Student: The target is dihydroorotate dehydrogenase from Pseudomonadota.

Target sequence: MIYKLFKTPEWQALKADGTTLGAPIDRDDGYIHFSTADQVAETAAKHFAQAEGLWLIGVEDAAVADNLRWEESRGGAKFPHLYAPLRMDQVAWAQPLPLVDGAHDFPAGLT

Starting minibinder: GYYDDYYDYDYDDYYNDGLTRRQWRAFIRGWVIATRLQQRYGLTRSEFRRAIRLIIRLIRLAVR

Structure prediction before any mutation:
């Protein structure tokens, strides 16, 4: 499973349009940035610190496999990059990701 | 990391660029083509962003 953090307007736009090019930086980079279960908490802390109105979006690797690439970031770790639009029918689940006591409250059992 | 460059965009001002629904669907198609060209020919971020900006201009002219 790979994970995307969307702000509420981005999530609402995906639901309304049926497809998205990701956040503005994803659109500008030419691929949608995702995180693994092991990466997503750091993604939230580093790039979404103190942000409210986040949604955690779960996508199965198999649903996007044809356009998914695992590419090294500056730190050497590989991140999942989707070189295609994300469709609503590829979303396995989505839920609010609340900010609780200065940290985002992730669900248990992310895989 | 997740974003290797600084991430400080205002979502509300940037999303959809004021495109109509028809224009947005056309832009998605253009973005797919540009993304495939980026993969095949190794476009820089600057070149990709330039390509995207030109695509938006063409769509605004051609798609009502």
């Amino acid at each position: 499973m790979i994970y995307k953090l969307f702000k509420t307007p981005e999530w609402q736009a995906l639901k309304a349009d049926g497809t998205t090019l990701g956040a503005p930086i994803d659109r500008d980079d030419g691929y949608i940035h995702f995180s693994t279960a092991d990466q997503v908490a750091e993604t939230a802390a580093k790039h979404f610190a103190q942000a409210e109105g986040l949604w955690l979006i779960g996508v199965e690797d198999a649903a996007v496999a044809d356009n998914l690439r695992w590419e090294e970031s500056r730190g050497g770790a590989k991140f999942p990059h989707l070189y295609a639009p994300l469709r609503m029918d590829q979303v396995a689940w989505a839920q609010p990701l609340p900010l609780v006591d200065g940290a985002h409250d992730f669900p248990a059992g992310l895989t | 990391g997740y974003y290797d460059d600084y991430y400080d965009y205002d979502y509300d001002d940037y999303y959809n660029d004021g495109l109509t629904r028809r224009q947005w669907r056309a832009f998605i198609r253009g973005w797919v083509i540009a993304t495939r060209l980026q993969q095949r020919y190794g476009l820089t971020r600057s070149e990709f962003r330039r390509a995207i900006r030109l695509i938006i201009r063409l769509i605004r002219l051609a798609v009502r």

Tutor: All structures and binding effects here are computed predictions, not measurements.

Student: What happens with T to I at position 35 and Q to R at position 39, in the binder's first helix?

Tutor: This mutant is a far poorer predicted binder. T35 hydrogen-bonds to the backbone of target G30, and both original residues touch target Y83. Isoleucine lacks threonine's hydroxyl, which may matter, but the mutant has no reliable placement, so its contacts are unknown.

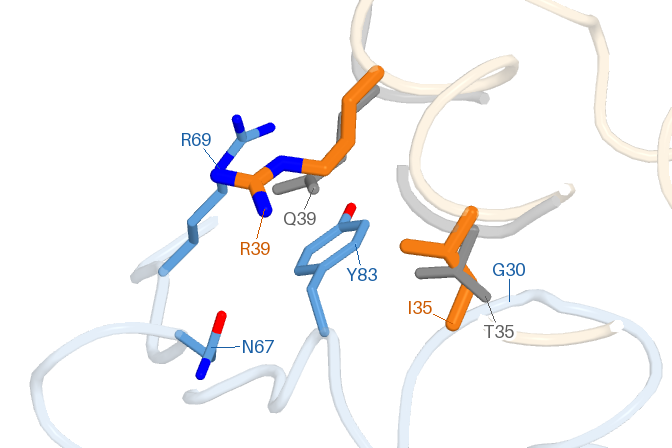
T to I at position 35 and Q to R at position 39 near target G30 and Y83, with old side chains gray, new ones orange and target residues blue. Throughout, dashed lines are the polar contacts of just the one model drawn; the text goes by what most predictions agree on, which may be fewer bonds.

Student: What about Y to W at position 2 and R to Y at position 45?

Tutor: They are predicted to impair binding severely. Y2, in the binder's opening loop, nestles among target H33, F34, S35, T43 and H47 and hydrogen-bonds to K4. R45, in the second helix, forms a salt bridge with target D29. Tryptophan may be too bulky, and tyrosine lacks the charge; the model cannot place the mutant confidently.

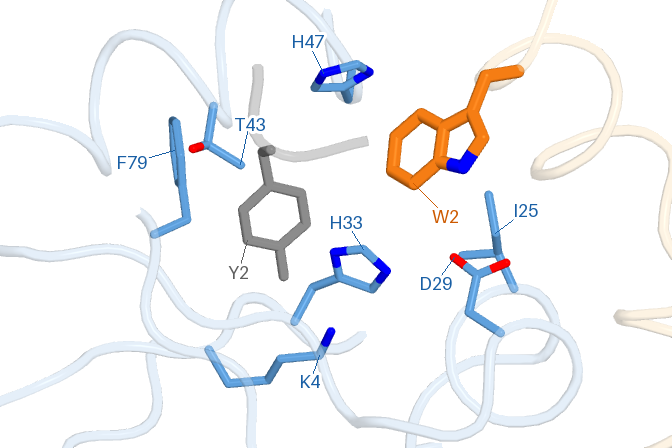
Y to W at position 2, overlaid on the earlier pose, near target K4, H33 and H47.

Student: And N to D at position 16 with R to K at position 49?

Tutor: By the model, this mutant is much less likely to bind, and its pose is uncertain. Binder N16 only grazes target R27, while R49 lies against target D28. Lysine keeps the positive charge, and these modest contacts don't explain so large a drop.

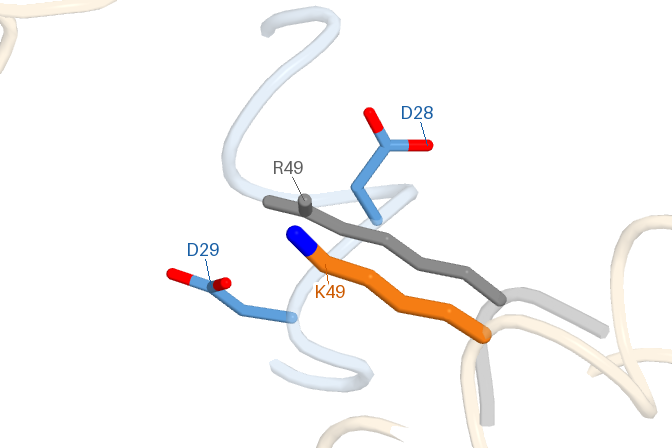
R to K at position 49, overlaid on the earlier pose, near target D28 and D29.

Student: How do D to Q at position 12 and Q to F at position 38 fare?

Tutor: They give a far poorer predicted binder, with no dependable pose. Binder D12 has no lasting target contact, but Q38 hydrogen-bonds to the backbone of target D29. Phenylalanine's ring cannot make that bond, which is a plausible cause.

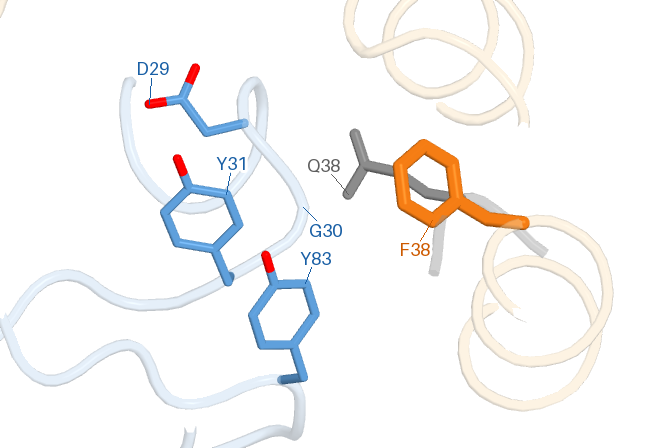
Q to F at position 38, overlaid on the earlier pose, near target D29 and G30.

Student: Suppose we make Y to L at both positions 14 and 15?

Tutor: That is predicted to impair binding greatly. In the binder's loop, Y14 touches target P24 and R27 and hydrogen-bonds to D28, while Y15 touches A13. The leucines leave no trustworthy pose, so we cannot say whether either lost contact matters.

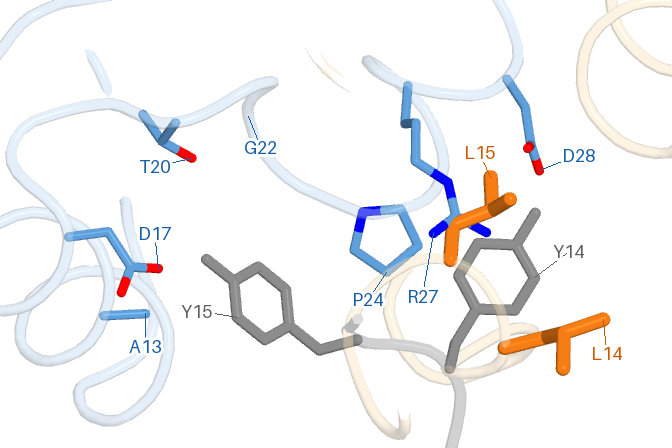
Y to L at positions 14 and 15, overlaid on the earlier pose, near target A13, P24 and D28.

Student: What of Y to N at position 7 and F to M at position 48?

Tutor: The model finds this mutant much less likely to bind and cannot settle its position. Binder Y7 rests against target I25, and binder F48 covers target D28, D29 and G30. Small, polar asparagine and flexible methionine may be poor substitutes for those flat rings.

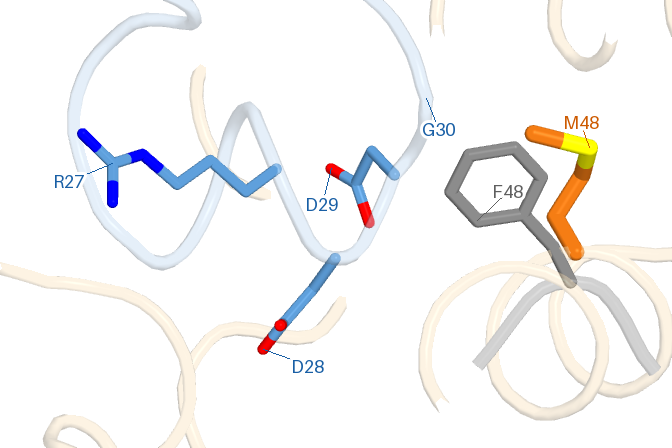
F to M at position 48 near target D28, D29 and G30.

Student: And G to D at position 1 with Q to P at position 39?

Tutor: This is a far poorer predicted binder, without a convincing pose. Binder G1 only brushes the target around K46 and S73. Proline tends to disrupt helices, so it may distort the stretch where Q39 meets target Y83.

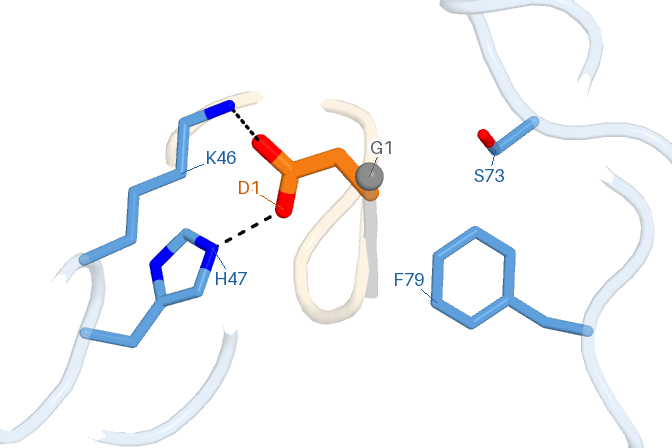
G to D at position 1 near target K46, S73 and F79.

Student: What do W to M at position 24 and W to E at position 31 do?

Tutor: They are predicted to impair binding heavily, leaving the placement unresolved. Both tryptophans in the first helix touch target L21. W31 also reaches target G30, Y31, A84 and P85 and hydrogen-bonds to the backbone of R27. Charged glutamate probably suits that largely nonpolar patch badly.

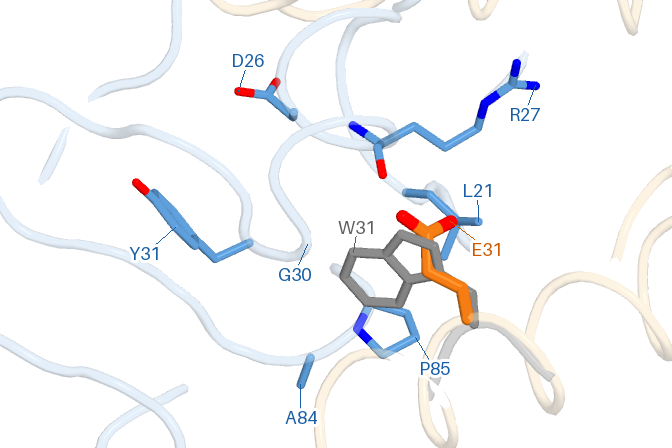
W to E at position 31, overlaid on the earlier pose, near target L21, R27 and P85.

Student: How about D to N at position 12 with W to K at position 31?

Tutor: By the model, binding is much less likely, and no clear pose emerges. Binder D12 has no stable contact to lose. With either charge at position 31 faring badly, the missing tryptophan ring is the likely problem, though neither mutant isolates it.

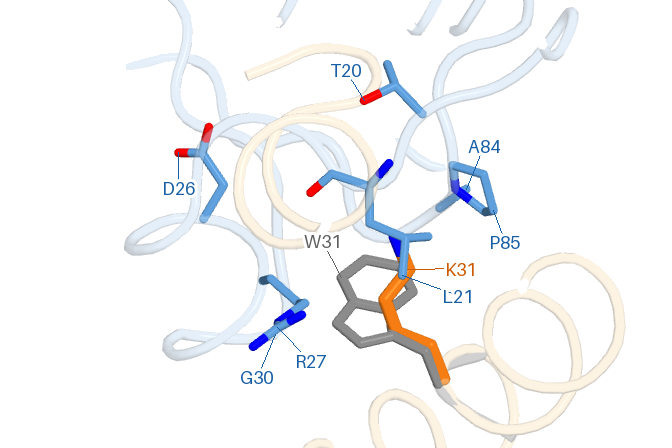
W to K at position 31, overlaid on the earlier pose, near target L21, G30 and P85.

Student: And W to Y at position 24 with I to T at position 28?

Tutor: The result is a far poorer predicted binder whose placement is doubtful. Binder W24 and I28 both press against target L21. Smaller, more polar replacements may cover that leucine less well.

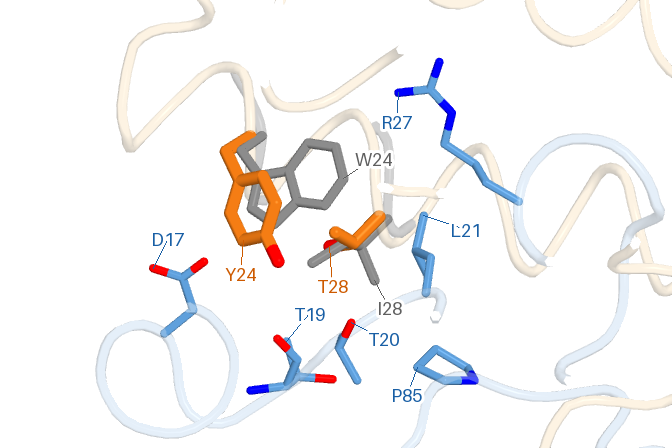
W to Y at position 24 and I to T at position 28, overlaid on the earlier pose, near target L21.

Student: What about Y to F at both positions 3 and 15?

Tutor: Predicted binding is sharply impaired, with no reliable pose. Binder Y3 touches target I25, H33 and H47 and hydrogen-bonds to K4, while Y15 meets A13. Phenylalanine removes only the hydroxyls, so the contacts don't fully explain the size of the effect.

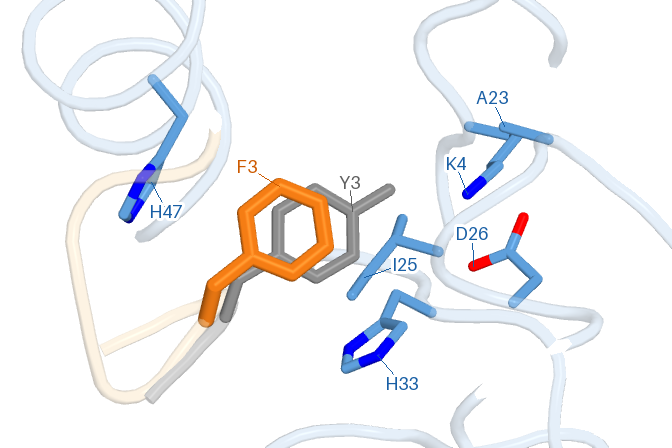
Y to F at position 3 near target K4, I25 and H33.

Student: And Y to D at position 15 with R to K at position 21?

Tutor: This mutant is much less likely to bind, by the model, which cannot position it firmly. Binder Y15 touches target A13, and R21 just skims target D17. The new aspartate might be repelled by that target acid, but this is speculative.

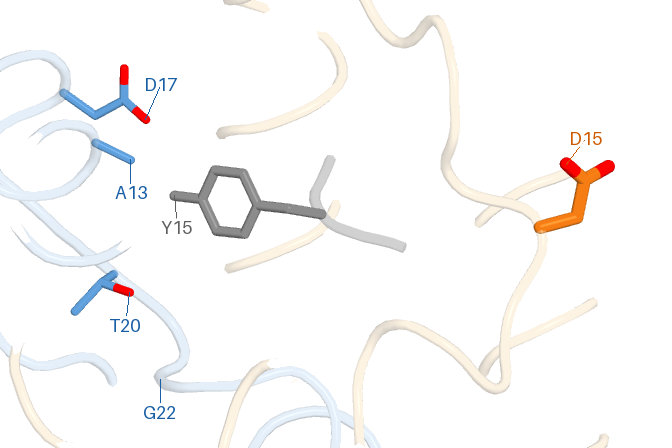
Y to D at position 15, overlaid on the earlier pose, near target A13 and D17.

Student: What comes of D to L at position 4 and Y to D at position 7?

Tutor: They make a poorer predicted binder. Binder D4 touches target S73 and R74, and Y7 touches I25, whereas neither replacement keeps a consistent contact. Binder Y9 gains a hydrogen bond to target D28, apparently too little to compensate.

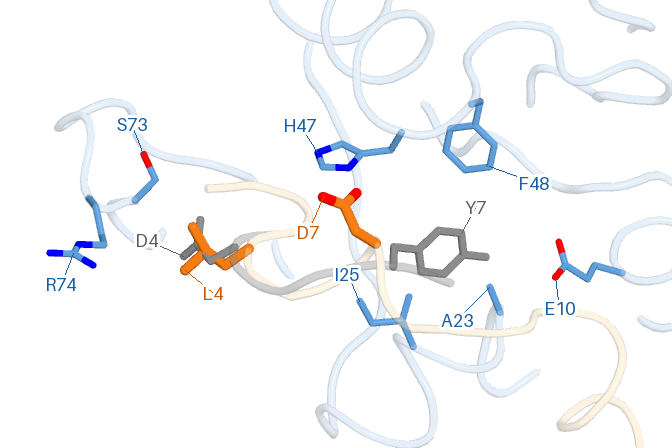
D to L at position 4 and Y to D at position 7 near target I25, S73 and R74.

Student: And R to L at position 45 with R to M at position 49?

Tutor: These are predicted to impair binding drastically, and the pose becomes uncertain. The binder's arginines face target D29 and D28 respectively. Neutral replacements cannot form salt bridges, which suggests this acidic patch favors positive partners.

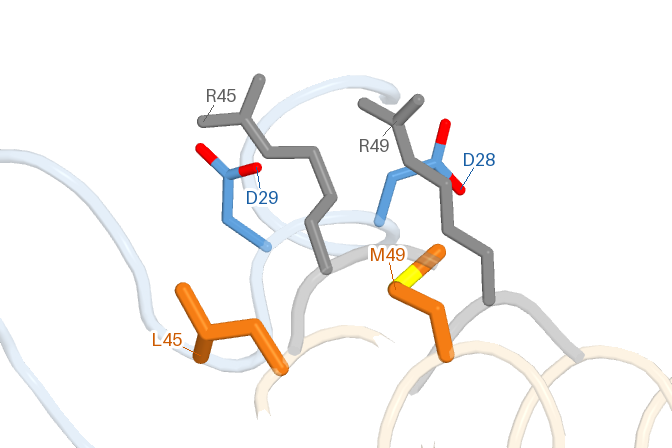
R to L at position 45 and R to M at position 49, overlaid on the earlier pose, near target D28 and D29.

Student: What about D to S at position 17 and I to F at position 28?

Tutor: The mutant is a far poorer predicted binder, lacking a credible pose. Binder D17 forms a salt bridge with target R27, and I28 touches target L21. Phenylalanine may crowd that leucine, but the two effects cannot be separated.

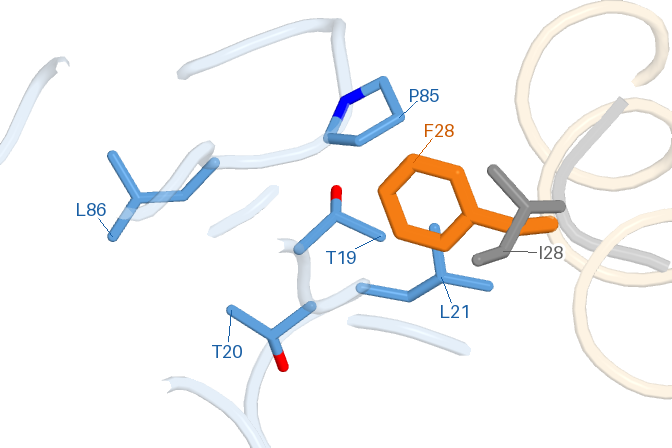
I to F at position 28, overlaid on the earlier pose, near target L21 and P85.

Student: And Y to R at position 14 with Q to I at position 39?

Tutor: This mutant is more likely to bind, by the model, and becomes the best design so far. Binder I39 keeps the contact with target Y83, and its nonpolar side chain may suit that ring. Binder Y2 gains contact with target F48. However, R14 holds none of the tyrosine's contacts, and binder Y9, Y11 and Y15 each lose one, so the contacts only partly explain the gain.

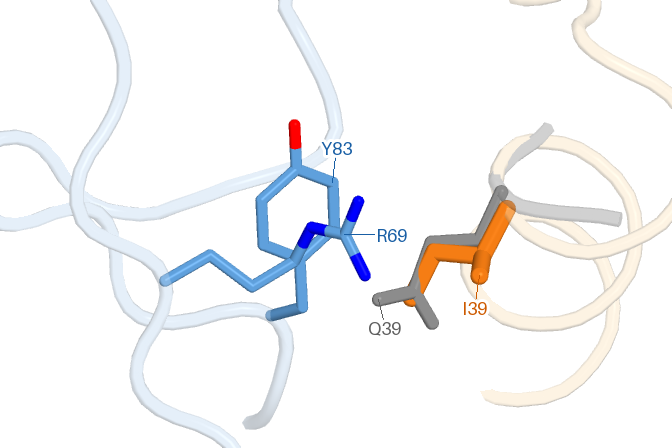
Q to I at position 39 near target R69 and Y83.

Student: On that design, what do D to L at position 17 and A to I at position 51 do?

Tutor: They are predicted to improve binding, so both are carried forward. Binder D17 no longer has a stable contact in the parent, whereas L17 lies against target R27, perhaps along its hydrocarbon stem. Binder D12 and R14 gain backbone hydrogen bonds to R27, and Y15 regains target A13, though W24 loses touch with R27. Position 51 has no persistent target contact before or after, but could still contribute indirectly.

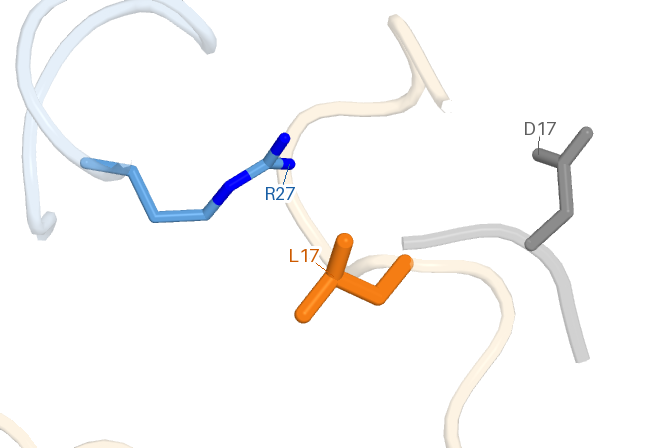
D to L at position 17 near target R27, with the old binder overlaid on the new pose.

Student: From there, what about Y to F at position 2 and R to Y at position 14?

Tutor: That is a poorer predicted binder than the best design so far, and the pose shifts. Binder F2 keeps only a contact with target H33, losing the hydrogen bond to K4, which suggests the hydroxyl helps anchor the loop. Y14 trades the backbone bond to target R27 for one to G22. Binder Y6 gains contacts, but D5, Y7 and D12 lose their links to target R74, I25 and R27 respectively.

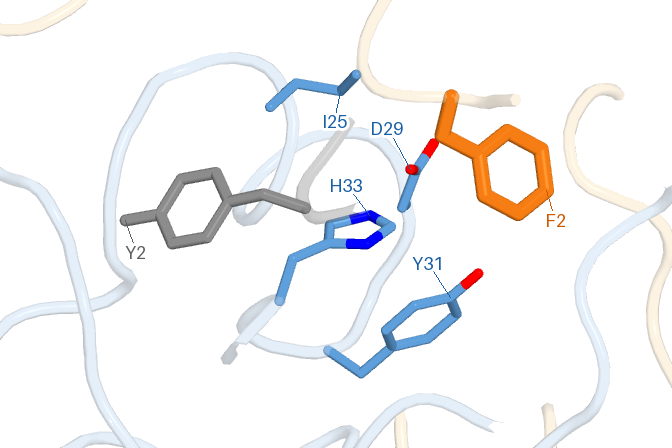
Y to F at position 2 near target I25 and H33, with the old binder overlaid on the new pose.

Student: Which design is best overall?

Tutor: The one carrying R14, L17, I39 and I51. It is a far better predicted binder than the start, with a confidently modelled interface.

Final sequence: GYYDDYYDYDYDDRYNLGLTRRQWRAFIRGWVIATRLQIRYGLTRSEFRRIIRLIIRLIRLAVR

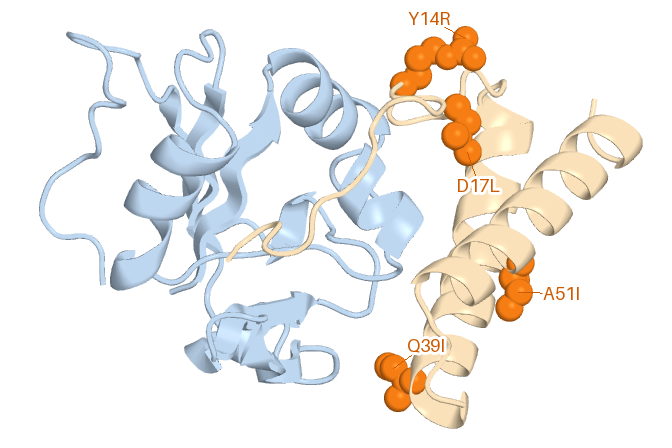
The final complex, with the target pale blue, the binder pale orange and side chains that differ from the start as orange spheres.

Student: What does this target want from a binder?

Tutor: The predictions favor tyrosines at binder positions 2, 3 and 7, against the target surface around H33, H47 and I25. In the first helix, they favor W24, I28 and W31 around target L21, with polar T35 and Q38 bonding to the target backbone. F48 and arginines at 45 and 49 suit target D28 and D29. Nonpolar L17 and I39 appear to suit target R27 and Y83.

They argue against charge at binder position 31, proline at 39, neutralizing the second helix's two arginines, and replacing Y2, even with another aromatic residue. Since every mutant pairs two substitutions, each single-position preference remains an inference.